User: What chemical problem does this site on the anti-anti-sigma factor from Prauserella marina pose for a binder?

Advisor: The largely helical surface mixes nonpolar valines and leucines with acidic, basic and polar side chains. A binder has to cover the greasy parts without burying charged groups that lack a partner. Every structure and outcome discussed here is computed, not measured.

User: The target sequence is: METLVRGRGMFSITVAHTSTGCALVTVVGEIDAGSMIELGPELERLPDGVSTAVVVDLSRVPYCSCSGVGMFVELLSRTRHDGVPLALVIGTHAVRRAFEVLDVSRLFAIRDDHTSALSAVRMAA

The starting 91-residue minibinder is: GPTRAELRAMIASDKLELRIAIDLHEYLVAAATKHIREFARKRATGEADKQTPEEIALEIEVILALLEMVRGFKAKIPRVRRRIRRRKGLL

Co-folded model of the target and the binder:
């Protein structure tokens, strides 16, 4: 169980490790310039050197700025370097559209829930 | 300091980092180029006259965000190359 990082209002980020060694990052609230101050350092710690995969659960994120999408492209670069599979859980049309309009959605394994995301990174391992 | 075997492993890792940065840079340049060409096409054909200010602002925001990503990976490439040269010099 990892430390809950609290931002202003409804923003939170948690990191948990599954029994199979996956880092599951859960983000709640809007990803914007304010919350990126808190989210950025947590994403920069990933991959953590011990996790076999990374899943970022954005299913409770109702908005992600274009700059916010850029943080996940940087995470993709790091996880590819370490040979660690990455999947994103995206639950809202707004966030899915942000990745699509930036033409970066096809770079990621995107799933509707964390169960299918965990399955996807297990298959890729 | 590191052994010769450790230096070789570090250099191999640096080369992988370089390859990934180059590949992502090329992908993002292609994406940005596509959006810039579409933006320009709409102006040349008059289609832009049908767009709302909000639609135009979004197109610009997308282009700027892609270019910022391009700048980031473009800047990484020479840094990683210099690190490779430094580490090769220690062998």
């Amino acid at each position: 169980m990892e430390t809950l990082v609290r931002g202003r209002g409804m923003f939170s980020i948690t990191v948990a490790h599954t029994s199979t060694g996956c880092a599951l990052v859960t983000v709640v609230g809007e990803i914007d310039a304010g919350s990126m101050i808190e989210l950025g350092p947590e994403l920069e710690r990933l991959p953590d050197g011990v996790s076999t995969a990374v899943v970022v659960d954005l299913s409770r994120v109702p908005y992600c700025s274009c700059s916010g999408v850029g943080m996940f492209v940087e995470l993709l670069s790091r996880t590819r370097h370490d040979g660690v599979p990455l999947a994103l859980v995206i639950g809202t049309h707004a966030v899915r559209r942000a990745f699509e309009v930036l033409d970066v959605s096809r770079l990621f394994a995107i799933r509707d829930d964390h169960t299918s995301a965990l399955s996807a990174v297990r298959m890729a391992a | 300091g590191p052994t010769r075997a450790e230096l070789r492993a570090m250099i191999a890792s640096d080369k992988l980092e370089l390859r990934i940065a180059i590949d992502l840079h090329e992908y993002l340049v292609a994406a940005a180029t596509k959006h810039i060409r579409e933006f320009a096409r709409k102006r040349a054909t008059g289609e832009a006259d049908k767009q709302t200010p909000e639609e135009i602002a979004l197109e610009i925001e997308v282009i700027l965000a892609l270019l910022e990503m391009v700048r980031g990976f473009k800047a990484k490439i020479p840094r990683v190359r210099r690190r490779i040269r430094r580490r090769k010099g220690l062998l």

How do they meet?

Advisor: The binder uses two helices. Helix 1 runs from the target's H81 and S77 to its D103 and V101, while helix 2 lies against the target's C66, G70, E74 and L102. Each round makes one or two replacements in the parent, meaning the best binder so far.

User: Does E59→D make the binder bind better?

Advisor: No, predicted binding stays about the same. Neither acid makes a lasting target contact from this spot on helix 2, so shortening the side chain while keeping its charge probably matters little. The starting design remains the parent.

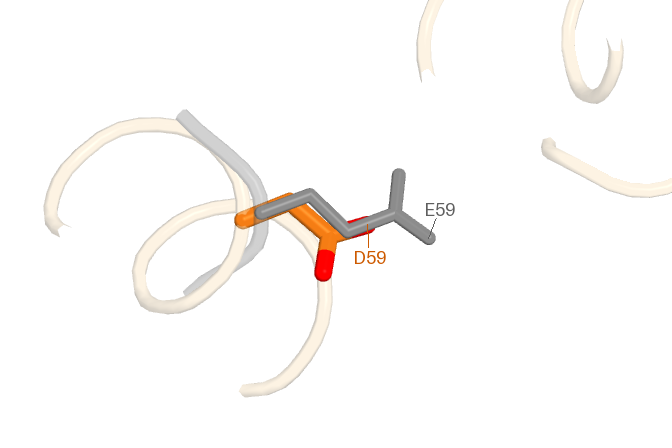
E59→D, with no target residue near enough to draw; close-ups show the old side chain in gray, the new one in orange and target residues in blue. The close-ups each come from a single predicted structure, whose polar contacts are dashed; the text counts only contacts that most of the models share.

User: After L28→R, does the binder attach better?

Advisor: No, it is predicted to attach far less well. L28 on helix 1 only grazes the target's V73 and V104, and the arginine variant has no reliable modelled placement. A long, charged side chain may be hard to accommodate beside those valines.

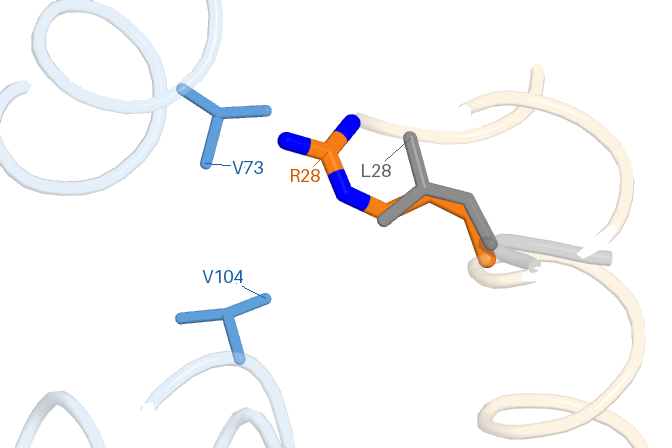
L28→R with the target's V73 and V104.

User: What happens to binding with I20→T?

Advisor: Predicted binding decreases. I20 on helix 1 rests against the target's S77, R80 and H81. The smaller, more polar threonine keeps S77 and R80 but loses H81. The binder's L24 picks up the target's L107, apparently without making up the difference.

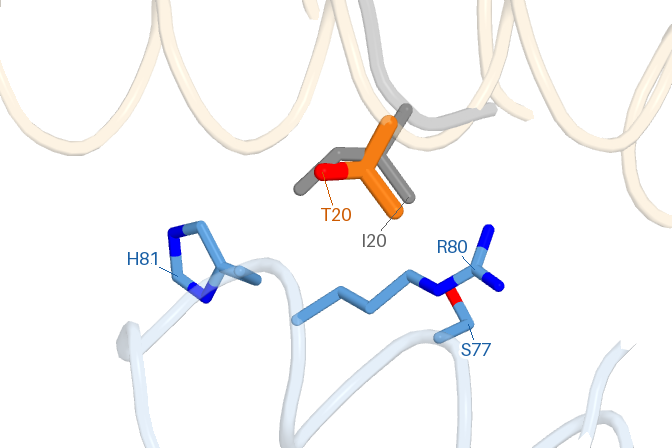
I20→T with the target's S77, R80 and H81.

User: Is A65→W an upgrade?

Advisor: No, it is a large predicted downgrade. The methyl group of A65 on helix 2 sits against the target's C66. With tryptophan, no dependable complex emerges, which suggests there is no room for the bulky ring.

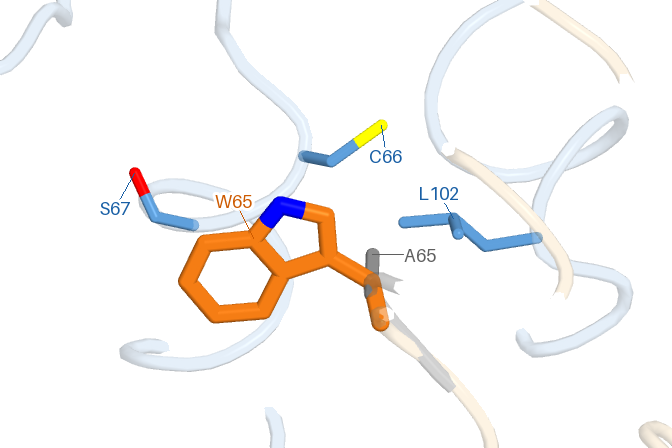
A65→W with the target's C66, S67 and L102.

User: What consequence does E17→D have?

Advisor: Essentially none for predicted binding, so the parent stays. Both acids lie against the target's H81 from helix 1. Elsewhere, the binder's Y27 loses touch with the target's R106, and the binder's K76 loses its salt bridge to the target's E74. Those contacts may therefore be less than decisive.

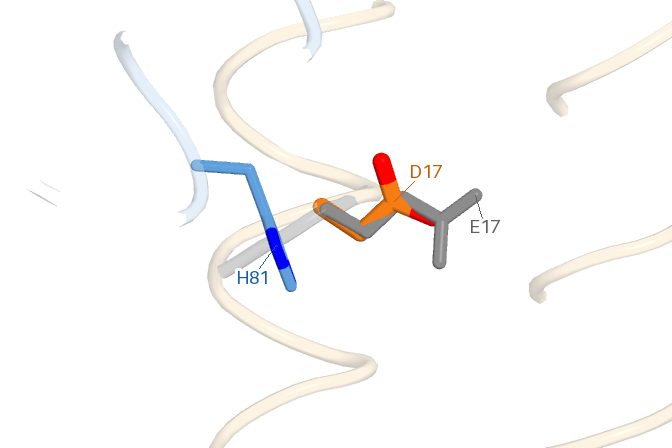
E17→D with the target's H81.

User: Should Y27→V with K34→R bind worse than the parent?

Advisor: Yes, it is expected to bind worse. Both sit on helix 1. Y27 hydrogen-bonds to the backbone of the target's D103 and lies against R106 and L107, whereas valine reaches only L107. Arginine at 34 preserves lysine's salt bridge to D103. The lost tyrosine is the likelier cause, though the pair does not isolate it.

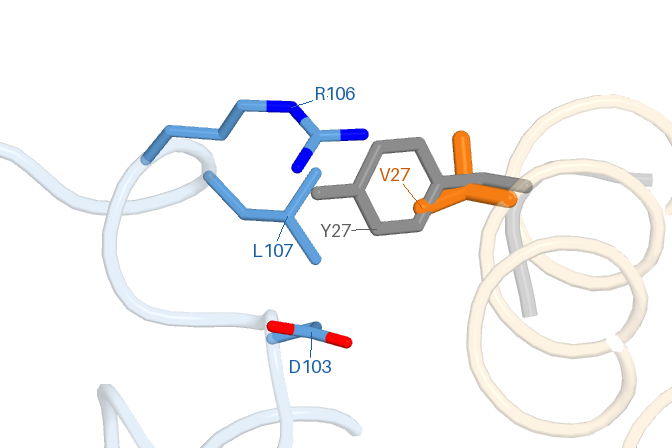
Y27→V with the target's D103, R106 and L107.

User: Does Y27→T alone improve binding?

Advisor: No, predicted binding is worse. Threonine, like valine, keeps only the target's L107. It has a hydroxyl, but seems too short to deliver it to the D103 backbone or to lie along R106 as the tyrosine ring does.

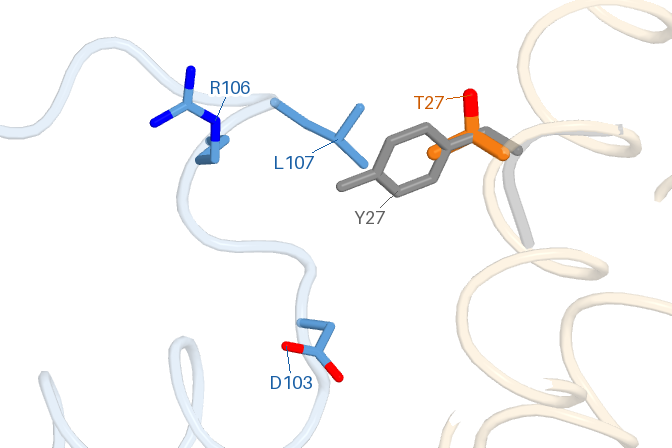
Y27→T with the target's D103, R106 and L107.

User: With K34→Q and V62→F, does the binder attach better?

Advisor: No, it attaches less well in the prediction. Neutral glutamine gives up the salt bridge to the target's D103. On helix 2, phenylalanine keeps valine's contacts with the target's V101 and L102 and adds C66. The binder's L24 gains the target's L107, but the binder's M69 comes away from L102. Lost charge pairing, crowding or both could be responsible.

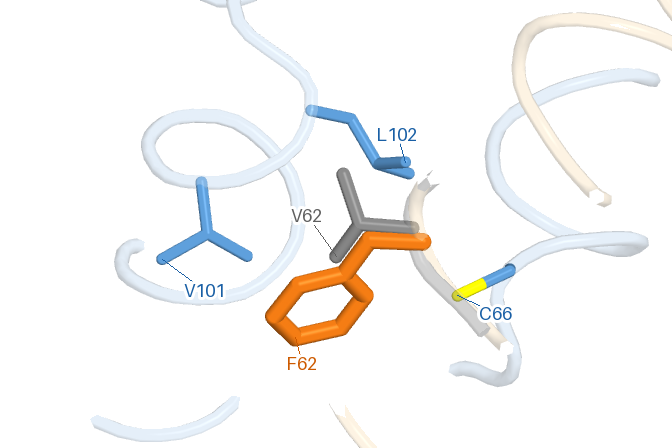
V62→F with the target's C66, V101 and L102.

User: What happens with E17→H?

Advisor: Computed binding decreases. Histidine still touches the target's H81, but the binder's I20 loses the target's S77 while the binder's L24 gains L107. Since aspartate is tolerated here, an acid may suit the neighborhood of H81 better than a second imidazole ring.

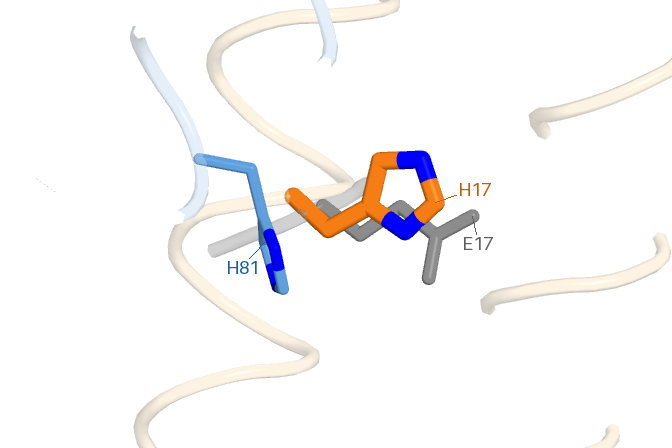
E17→H with the target's H81.

User: Is P53→E with G72→R an upgrade?

Advisor: Yes, a predicted upgrade, and this variant becomes the parent. Position 53 has no persistent target contact before or after. At 72, also on helix 2, glycine makes none, while arginine just brushes the target's E74. A positive charge near that acid could help, as could replacing glycine within a helix, but neither replacement can be credited separately.

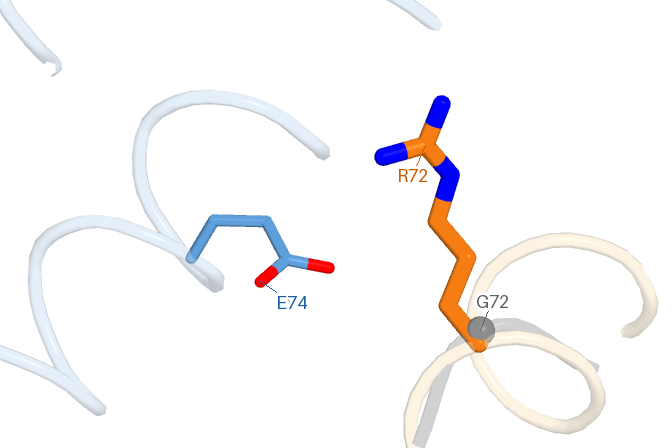
G72→R with the target's E74.

User: What consequence does A65→P with R72→L have?

Advisor: Predicted binding becomes much weaker. The parent's A65 touches the target's C66 and its R72 skims E74, but the variant cannot be placed with confidence. Proline may distort helix 2, and leucine removes a charge complementary to E74. Their shares of the loss are unknown.

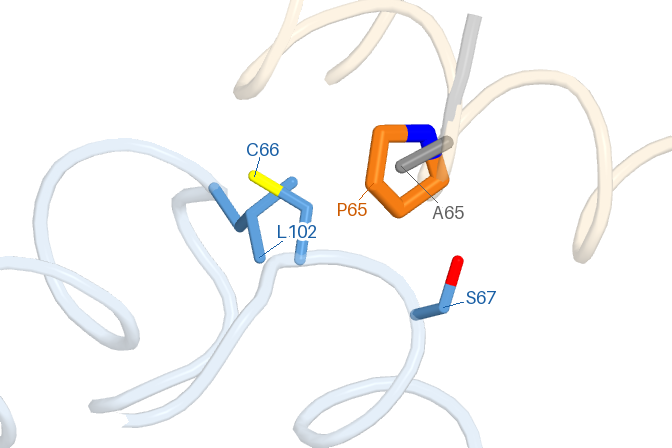
A65→P, with the variant laid onto the parent's pose, beside the target's C66, S67 and L102.

User: Should A65→M bind worse than the parent?

Advisor: Yes, much worse by prediction. Methionine keeps alanine's contact with the target's C66 and extends to S67 and L102. Touching more residues need not mean fitting better: even this flexible side chain may hold helix 2 away from its preferred seat.

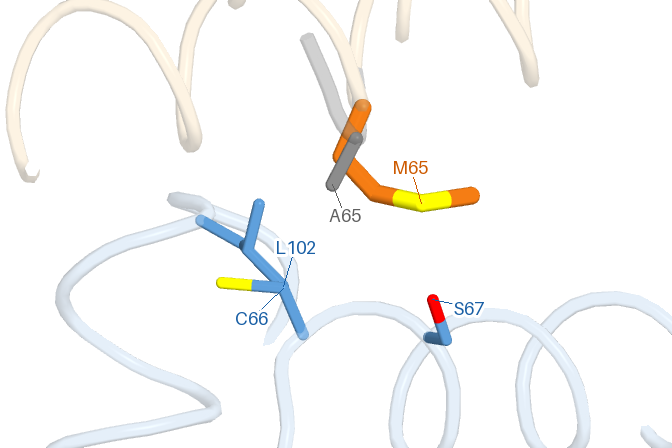
A65→M with the target's C66, S67 and L102.

User: Does L16→G make it bind better?

Advisor: No, it is modelled to bind worse. L16 on helix 1 leans on the target's H81, which glycine hardly reaches. A new hydrogen bond from the binder's Y27 to the target's R106 does not rescue it. Lost cover for the histidine ring and a floppier helix are both plausible reasons.

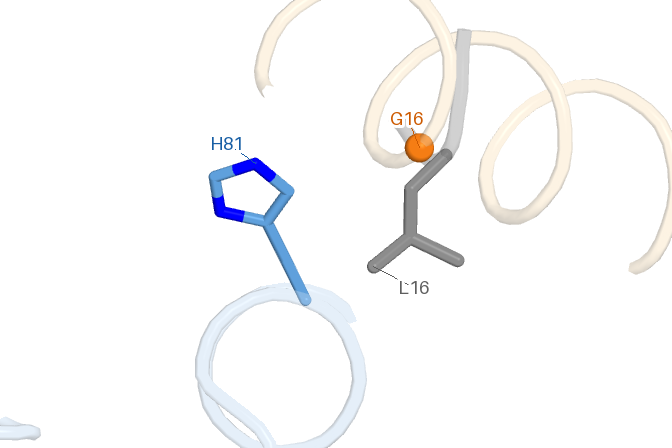
L16→G with the target's H81.

User: After I56→K, does it attach better?

Advisor: Yes, it is predicted to attach better, and K56 joins the parent. Neither residue keeps any contact with the target from this part of helix 2, so the contacts do not explain the gain.

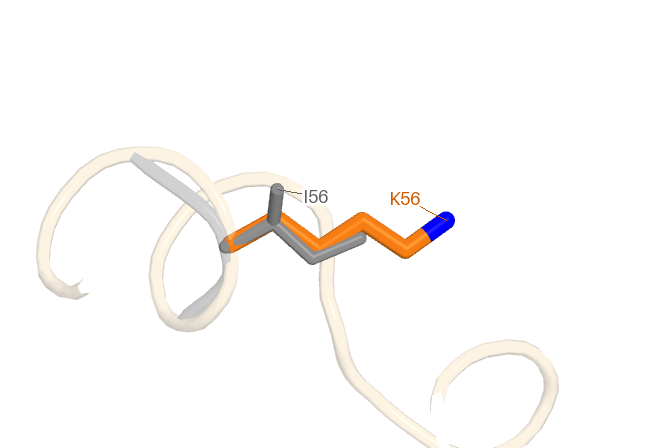
I56→K, with no target residue close enough to draw.

User: What happens to binding with L58→F?

Advisor: Predicted binding increases, and F58 is carried forward. Leucine here on helix 2 has no regular contact, whereas phenylalanine reaches the target's V101. The binder's H35 now also settles against V101. Together the two rings probably shield that nonpolar side chain more fully.

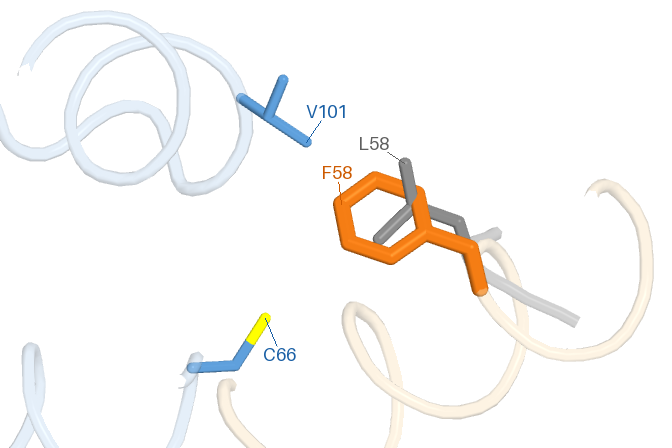
L58→F with the target's C66 and V101.

User: Is A65→V an upgrade?

Advisor: No, a large downgrade in the prediction. Valine adds the target's S67 and L102 to alanine's C66 contact. The binder's E61 loses C66, while its K34, F58 and M69 gain packing against the target's D103, C66 and V73, respectively. As with the bigger side chains, the likely trouble is space, and valine is also a poorer helix former than alanine.

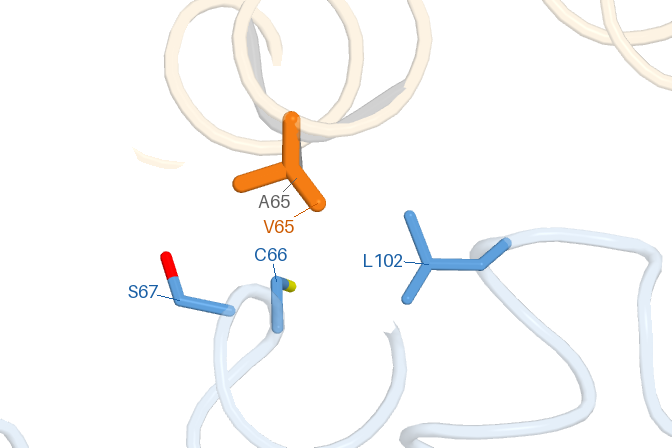
A65→V with the target's C66, S67 and L102.

User: What consequence does V62→L with R72→N have?

Advisor: Computed binding becomes far weaker. In the current parent, R72 forms a salt bridge with the target's E74, which neutral asparagine scarcely reaches. Leucine at 62 retains the target's V101 and L102. The binder's H35 loses its packing on V101, though its L24 and K34 gain packing on the target's L107 and D103. The missing bridge, the larger side chain at 62, or both may be to blame.

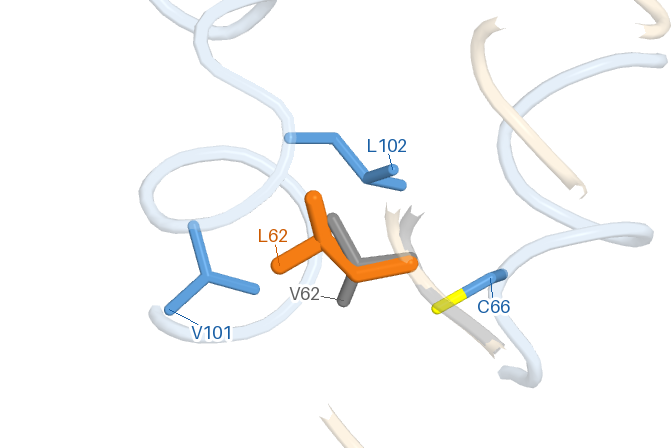
V62→L with the target's C66, V101 and L102.

User: Should L24→Q bind worse than the parent?

Advisor: Yes, it is expected to bind far worse. L24 on helix 1 lies against the target's S77. The glutamine variant adopts a different pose, with Q24 hydrogen-bonding to the target's S65 and touching S67. A nonpolar side chain here seems to help hold the original arrangement.

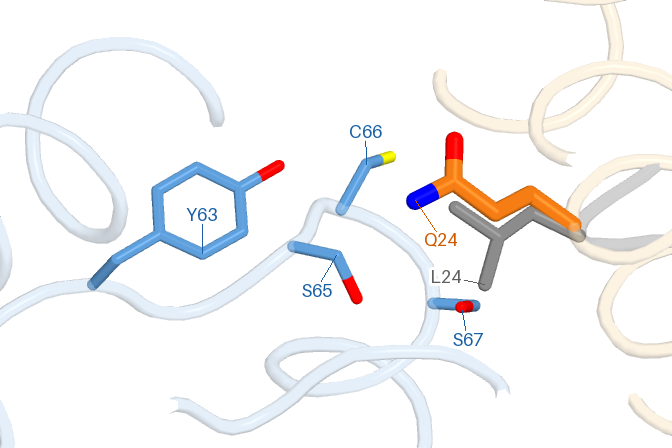
L24→Q, with the old binder laid onto the new pose, beside the target's Y63, S65, C66 and S67.

User: Which design is best overall?

Advisor: The one carrying P53→E, I56→K, L58→F and G72→R. It has a confidently modelled interface and is predicted to bind far better than the start.

Its sequence is: GPTRAELRAMIASDKLELRIAIDLHEYLVAAATKHIREFARKRATGEADKQTEEEKAFEIEVILALLEMVRRFKAKIPRVRRRIRRRKGLL

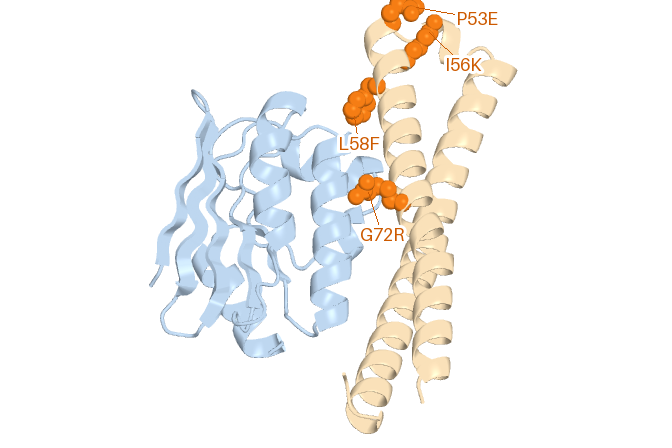
The final complex, with the target in pale blue, the binder in pale orange and side chains that differ from the start as orange spheres.

User: What does this target want from a binder?

Advisor: On binder helix 1, the predictions favor nonpolar L16, I20 and L24 along the target's S77, R80 and H81, with an acid at binder position 17. They favor tyrosine at 27, long enough to reach the target's D103 backbone and R106, and leucine over arginine at 28. A positive charge at 34 pairs with the target's D103, though its value is not isolated.

On binder helix 2, they favor alanine at 65 against the target's C66 and phenylalanine at 58 against its V101. The binder's V62, L66 and M69 cover the target's L102, and the binder's F73 lies over the target's V73, E74 and S77, although 66, 69 and 73 are never varied. The binder's R72 and K76 meet the target's E74, with the support for R72 coming only from paired replacements. The binder's K56 is favored for reasons the contacts do not reveal.

The predictions argue against enlarging binder position 65, shrinking 16, 20 or 27, and putting polar or charged groups at 24 or 28. Larger residues at 62 also call for caution, although they appear only alongside other changes.